Q: What chemical problem does this site pose? The target is a 4Fe-4S ferredoxin-type domain-containing protein from Chloroflexota.

Target sequence: MVNLRIDGGRCPPCLRCLAAIACLKGALVQERAGTPPVLDPDRCSGCGFCGPACPHDAVVEEEVPVHA

Starting design, an 80-residue minibinder: SDEEYVAVFRRIGLSDEDIRNWRRNMRRLRRGEPVSRSAVARTIIAIARAAAENGSDEDVALARAAMKELHDLWEEVQAQ

Predicted structure:
Amino acid sequence: MVNLRIDGGRCPPCLRCLAAIACLKGALVQERAGTPPVLDPDRCSGCGFCGPACPHDAVVEEEVPVHA
Amino acid sequence: SDEEYVAVFRRIGLSDEDIRNWRRNMRRLRRGEPVSRSAVARTIIAIARAAAENGSDEDVALARAAMKELHDLWEEVQAQ
């Protein structure tokens, strides 16, 4: 499982969010220019394209640890 | 069509190399051949950057449609 979140300390935000543009499933959407993107984890496929797309490294993938 | 997508890519200033990469990845995936996640990601990120920096809102929408075709094919081939 992969949890996505936006790191507010790194997110400026940008007029056009590259991570949101790179998200082709609608899981990460910038609703208004210059705002942080909105995340819908139910739409996320886990492709991993959004993280590298953000030049500020503001999109964080956190995996849920598997406990024995 | 691919011709419309290539016209958008040129309009937003995507390099000839990145345009060729997109076409090659599409061709391979249409034949059912695998393409690595990193190759797909590199192409998608390059298009997203060019569209964000240089594109009109319409160009961004068209660029995203081209990116979605690549992404959807990649997912289909992955599932085989």
């Amino acid at each position: 499982m992969v949890n996505l979140r936006i790191d507010g300390g790194r997110c400026p935000p940008c007029l056009r969010c590259l991570a949101a543009i790179a998200c082709l499933k609608g899981a990460l959407v910038q609703e208004r220019a210059g705002t942080p993107p909105v995340l819908d984890p139910d739409r996320c496929s886990g492709c991993g394209f959004c993280g590298p797309a953000c030049p500020h490294d503001a999109v964080v993938e956190e995996e849920v640890p598997v406990h024995a | 069509s691919d011709e419309e997508y290539v016209a958008v890519f040129r309009r937003i200033g995507l390099s000839d190399e990145d345009i060729r990469n997109w076409r090659r990845n599409m061709r391979r995936l249409r034949r059912g051949e695998p393409v690595s996640r990193s190759a797909v990601a590199r192409t998608i990120i390059a298009i997203a950057r060019a569209a964000a920096e240089n594109g009109s809102d319409e160009d961004v929408a068209l660029a995203r449609a081209a990116m979605k075709e690549l992404h959807d094919l990649w997912e289909e081939v992955q599932a085989q």

A: A binder must cover exposed hydrophobic side chains while satisfying the polar groups around them. The target's helices present I21, A22, F49, P52 and A53, while its loops offer L24, backbone carbonyls and the positive charges of R16 and K25. The starting design meets them mainly with helices 3 and 4. Every structure and outcome discussed here is computed, not measured.

Q: The first trial makes the binder mutations I44->M + G55->R + R64->I. I44 rests on target A22, L24 and F49, and loop residue G55 hydrogen-bonds through its backbone to target R16. R64 bonds to the backbone of target A20, I21 and C23. What happens?

A: The combination is predicted to destabilize the complex severely, and no reliable binding mode emerges. Isoleucine cannot reproduce arginine's side-chain hydrogen bonds, and R55 may repel target R16, but no single mutation can be blamed.

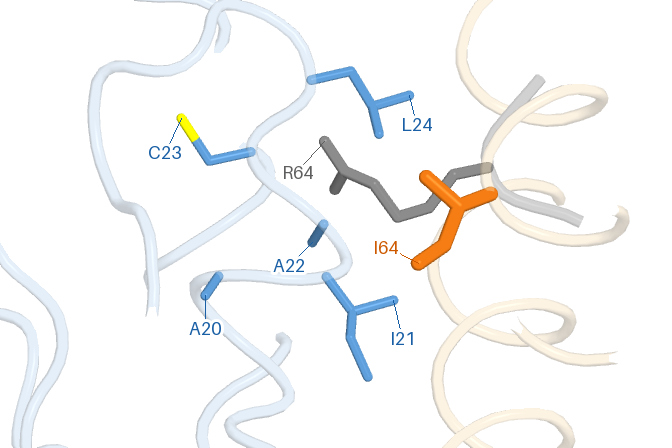
R64->I beside target A20, I21, C23 and L24, with the old side chain gray, the new one orange and the target blue. Dashes in these pictures mark polar contacts in a single prediction; a bond that most other predictions lack is treated as absent in the text.

Q: What about A41->Q + A52->G + H71->L? A41 touches target F49, A52 meets target R16 and L18, and H71 lies against target L24, K25, C47 and F49.

A: Predicted binding is essentially unchanged, so the starting design stays. Q41 adds a hydrogen bond to the backbone of target G48, but G52 only grazes the target, and L71 keeps just target L24 and F49. Gains and losses may cancel.

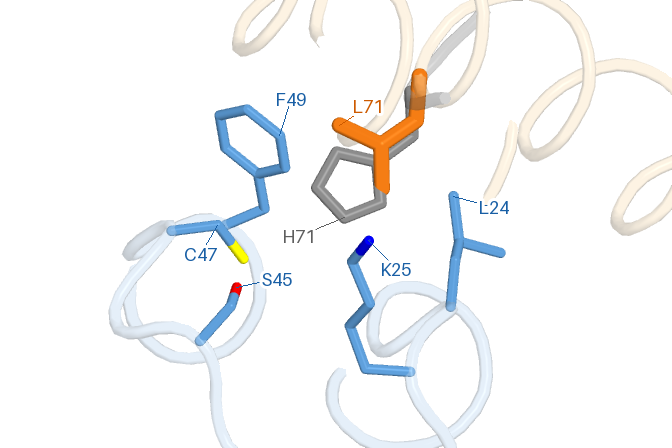
H71->L beside target L24, K25, C47 and F49.

Q: V60, in helix 4, sits against target I21. What does V60->L do?

A: It is predicted to strengthen binding and is carried forward. Leucine keeps target I21 and also reaches target R16. Its extra length probably fills spare room while remaining flexible enough to fit.

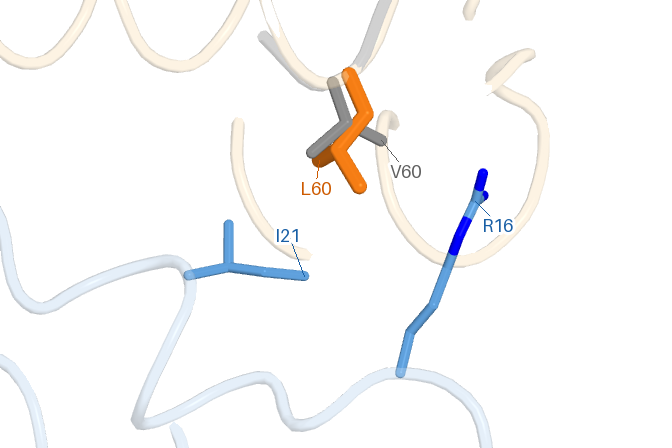
V60->L beside target R16 and I21.

Q: W74 leans on target F49. How does W74->Y compare with the best design so far?

A: This mutation is expected to hurt and is dropped. Tyrosine makes no lasting contact with the target, suggesting that tryptophan's larger ring system is needed to span the gap.

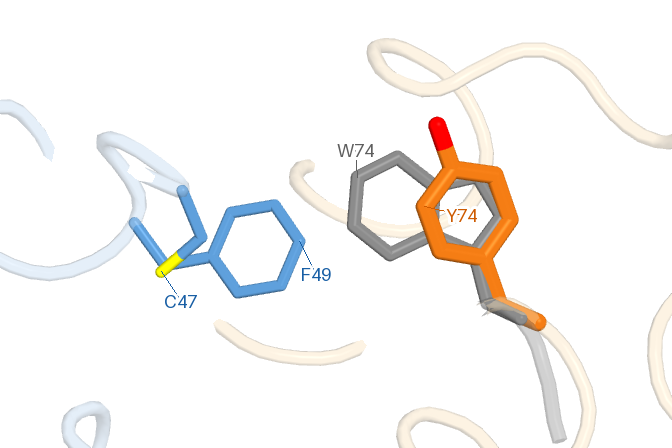
W74->Y near target C47 and F49.

Q: And M67->N, where methionine covers target I21 and L24?

A: Binding is predicted to weaken, so M67 stays. Asparagine retains target L24 but loses I21, and binder E75 loses a hydrogen bond to target S45. A short polar amide is probably a poor cover for two hydrophobic side chains.

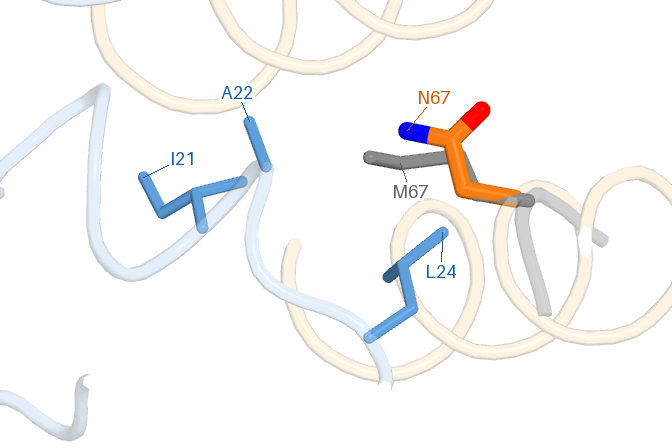
M67->N beside target I21, A22 and L24.

Q: Next is I45->M + G55->D + M67->I. I45 contacts target P52 and A53, G55 bonds to target R16, and M67 covers target I21 and L24.

A: The set is expected to hurt badly and is discarded, with no trustworthy arrangement of the complex. Aspartate might suit arginine's charge, but the loop may need glycine's backbone freedom. Either of the other mutations could also disturb the packing.

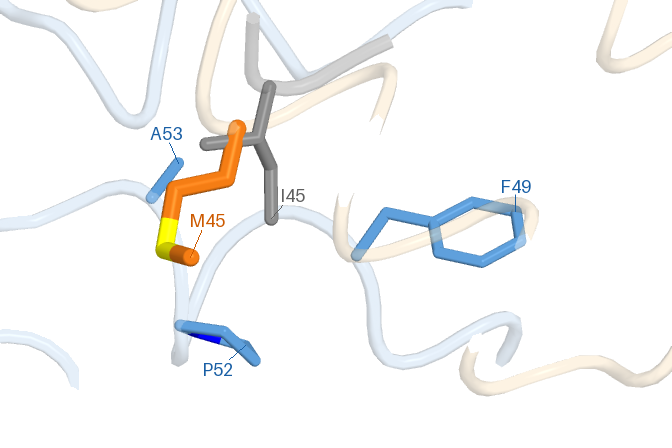
I45->M beside target F49, P52 and A53.

Q: How does E3->D + N25->R + H71->F fare? Binder E3 and N25 have no steady target contact, while H71 currently touches target L24, K25 and F49.

A: Together they are predicted to stabilize the complex, and all three are kept. F71 holds those contacts and adds target C47, while D3 and R25 stay off the interface. A less polar ring plausibly suits this greasy patch, though the trial does not isolate its effect.

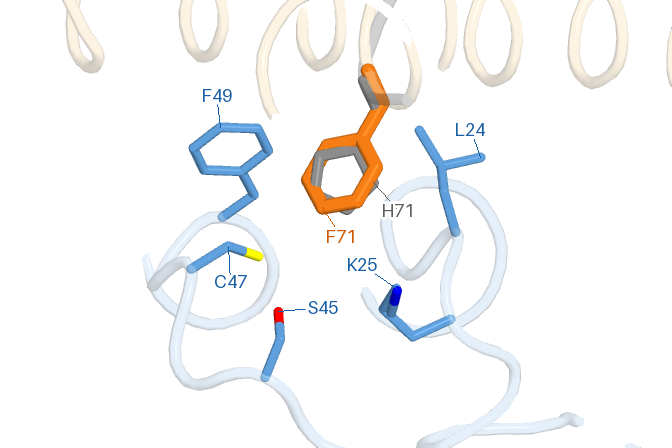
H71->F beside target L24, K25, C47 and F49.

Q: Consider A48->I + S56->W. A48 faces target I21, and loop residue S56 just brushes target R16.

A: A large weakening of binding is predicted, and neither is kept. I48 reaches target L18, I21 and A22, while W56 still only brushes R16. However, binder I44 loses target A22, I45 loses target A53, and A51 loses its hydrogen bond to target R16. The bulkier residue at 48 may wedge helix 3 out of place.

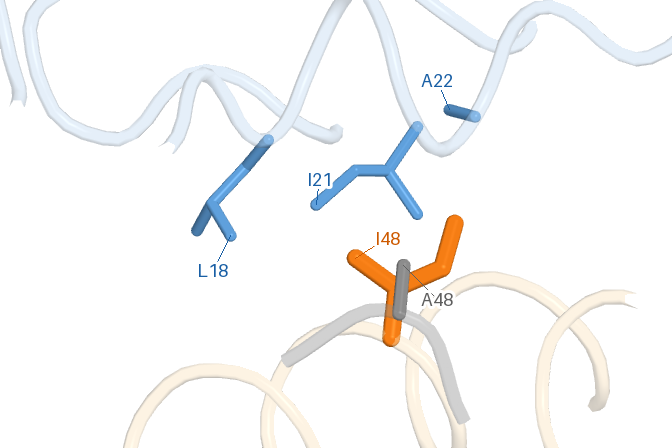
A48->I beside target L18, I21 and A22.

Q: What of R37->L + I45->T + K68->L? R37 bonds to the backbone of target C47 and touches F49, I45 covers target P52 and A53, and K68 skims target L24.

A: These are predicted to destabilize the complex greatly and are set aside. L37 keeps target F49 but lacks the hydrogen bond, and T45 loses target P52. L68 does settle on target L24, but binder I44 loses that contact. The losses along helix 3 probably outweigh the gain.

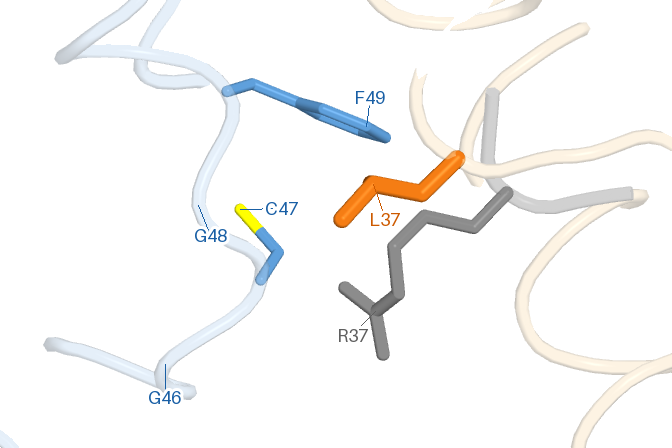
R37->L beside target C47, G48 and F49.

Q: S38->D + E69->A + Q78->E alters binder residues with no regular target contact. Does it matter?

A: It is expected neither to help nor to hurt, so the best design so far stands. The replacements also stay clear of the target, which probably explains the tolerance.

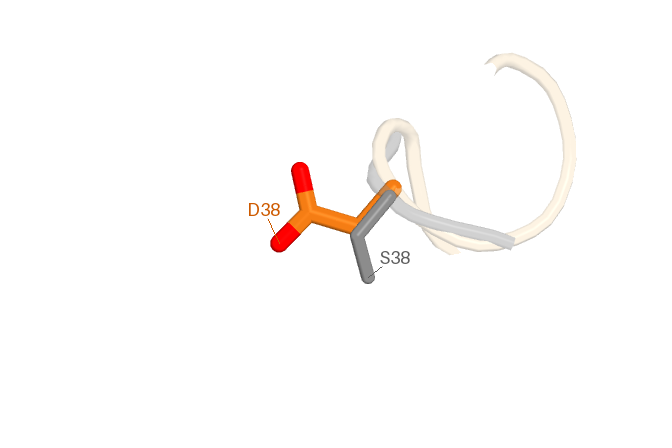
S38->D, with no target residue close enough to draw.

Q: And E76->A, at a helix 4 position that also lacks steady contact?

A: No real change in binding is predicted, and E76 stays. Alanine makes no contact either, so this charge seems to matter little.

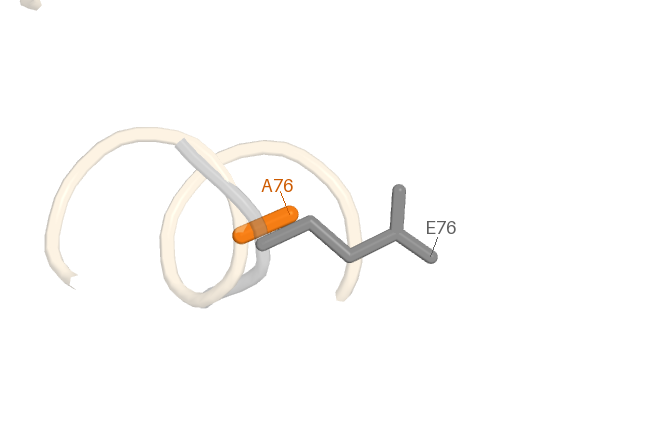
E76->A, with no target residue within drawing range.

Q: Now take R37->Q + I45->D + L60->F. R37 engages target C47 and F49, I45 rests on target P52 and A53, and L60 touches target R16 and I21.

A: The trio is expected to hurt considerably and is not adopted. Q37 and F60 keep the same partners, but D45 loses target P52, and binder A52 loses its hydrogen bond to target R16. A charge against a nonpolar surface is probably costly, and the ring at 60 may crowd its neighbors.

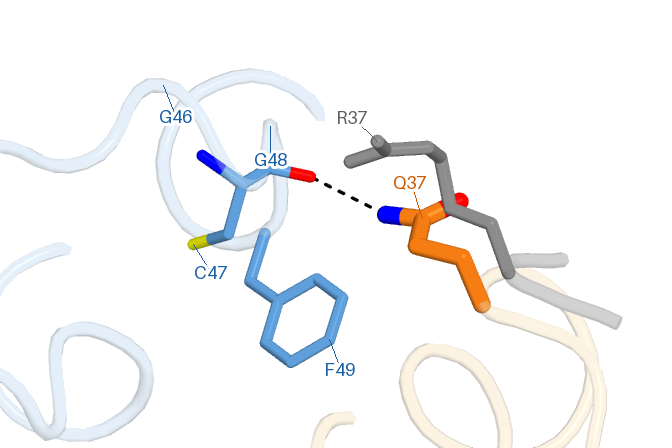
R37->Q beside target C47, G48 and F49.

Q: What happens with D57->W + K68->V + E75->N? D57 and E75 form salt bridges with target R16 and K25 respectively, and K68 grazes target L24.

A: Binding is predicted to weaken sharply, so all three are dropped. W57 lies against target R16 and V68 against target L24, while N75 loses contact. Both salt bridges vanish, and binder R37 and W74 slip off target F49. The added packing apparently cannot replace charge pairing.

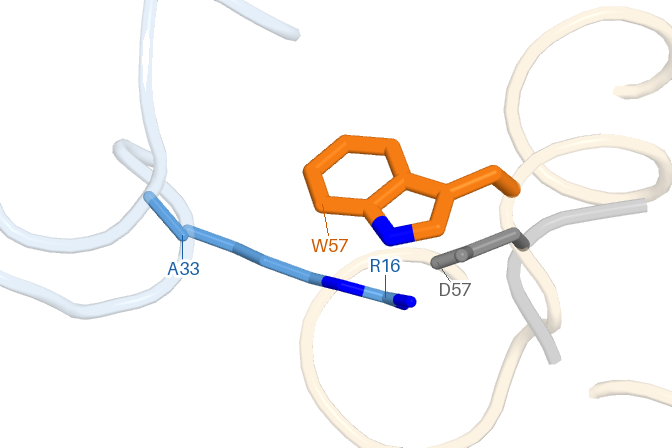
D57->W near target R16 and A33.

Q: How about A41->E + K68->N, where A41 touches target F49 and K68 scarcely reaches target L24?

A: The pair is predicted to destabilize the complex substantially and is left behind. E41 contacts target F49 and P52, and N68 contacts target L24, so lost contacts do not explain it. Glutamine at 41 was tolerated in another combination, which points toward partly burying a charge as the cost, though N68 may contribute.

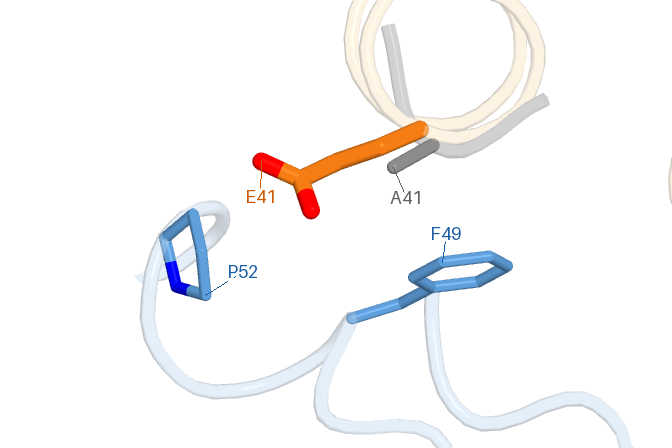
A41->E beside target F49 and P52.

Q: What does E69->A do alone, given that E69 has no steady target partner?

A: Predicted binding stays about level, and the mutation is not retained. Alanine also remains off the interface, consistent with the earlier combined trial.

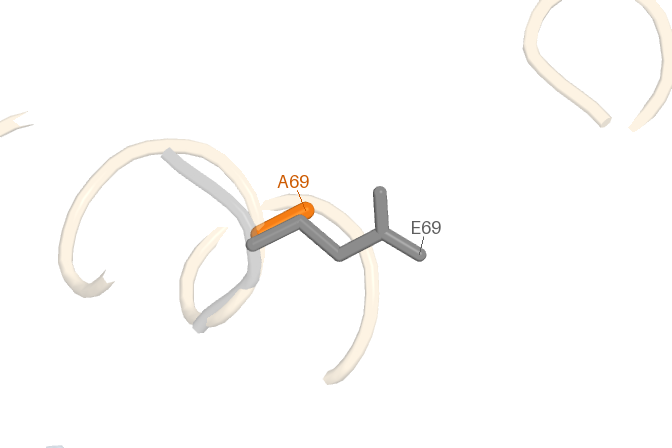
E69->A, with no target residue near enough to show.

Q: F71 lies against target L24, K25, C47 and F49. What about F71->Y?

A: It is expected to make little difference, so F71 remains. Tyrosine keeps those contacts and adds a hydrogen bond to target S45. That bond may only repay the cost of taking the hydroxyl out of water.

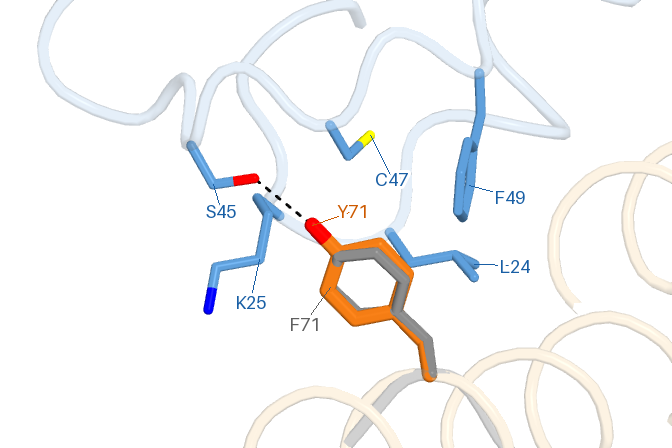
F71->Y beside target L24, K25, S45, C47 and F49.

Q: D2->T + Y5->H changes helix 1 residues that make no consistent target contact. What is the result?

A: The pair is expected to help, and both are carried forward. Neither new residue engages the target, so contacts do not explain the gain. An effect on the binder's own fold is possible.

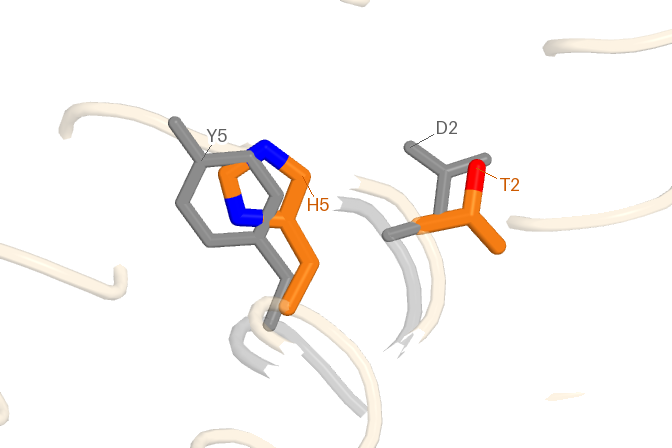
D2->T + Y5->H, with no target residue close enough to draw.

Q: And S38->D alone, in helix 3, where serine has no steady target partner?

A: The predicted stability of the complex is much the same, and S38 stays. Aspartate finds no partner either, probably because it faces solvent.

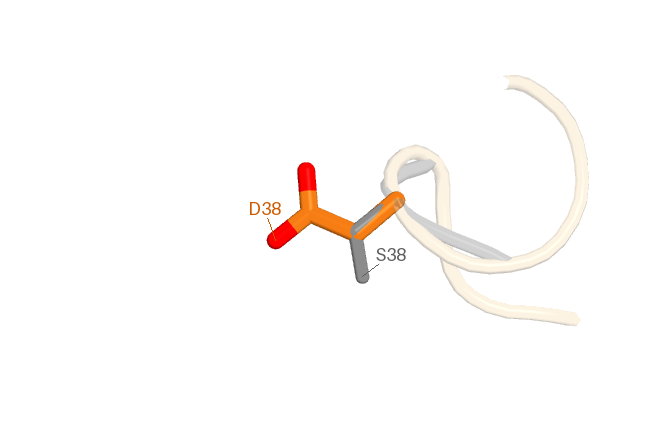
S38->D, with no target residue within drawing range.

Q: L60 touches target R16 and I21. What does L60->Y do?

A: It is predicted to weaken binding greatly, so leucine stays. Tyrosine keeps both contacts, and binder R64 gains a bond to the backbone of target A20, but binder A52 loses its bond to target R16. That loss also accompanied F60, suggesting that an aromatic ring crowds this corner.

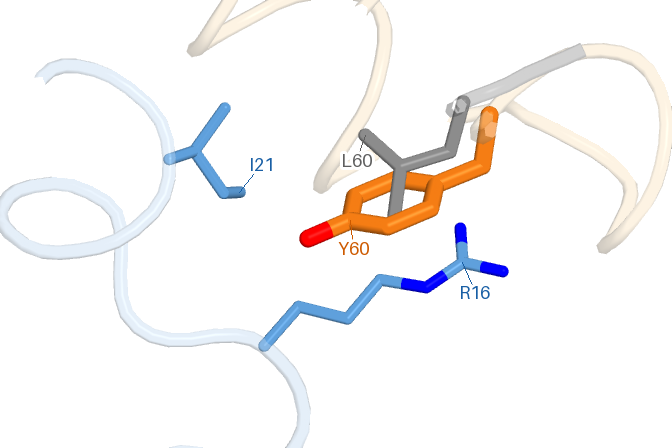
L60->Y beside target R16 and I21.

Q: Which design is best overall?

A: The one carrying D2->T + E3->D + Y5->H + N25->R + V60->L + H71->F. It is predicted to bind far more strongly than the start, with a confidently modelled interface.

Final design: STDEHVAVFRRIGLSDEDIRNWRRRMRRLRRGEPVSRSAVARTIIAIARAAAENGSDEDLALARAAMKELFDLWEEVQAQ

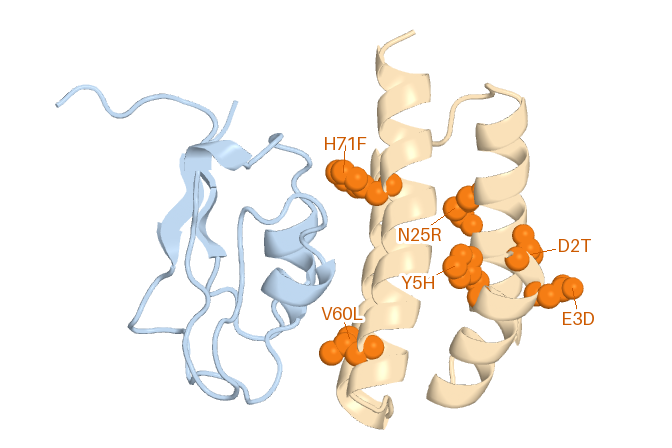
The final complex, with the target pale blue, the binder pale orange and side chains that differ from the start as orange spheres.

Q: What does this target want from a binder?

A: The predictions favor closely fitted hydrophobic side chains over target I21, L24 and F49. Single mutations support leucine at binder position 60, methionine over asparagine at 67, tryptophan over tyrosine at 74, and either phenylalanine or tyrosine at 71. Binder V40, I44 and I45 complete the nonpolar face, with small alanines at 41 and 48.

Around that face, the favored design pairs binder D57 with target R16 and binder E75 with target K25. Binder R37 and R64 bond to the target's backbone, while the backbone of binder A51, A52 and G55 holds target R16. The evidence for these polar positions comes from modelled contacts and combined mutations, so their individual worth is less certain.

The predictions argue against an aromatic ring at 60 and, more tentatively, against bulk at 48, negative charge at 41 or 45, replacing G55, and trading salt bridges for extra packing.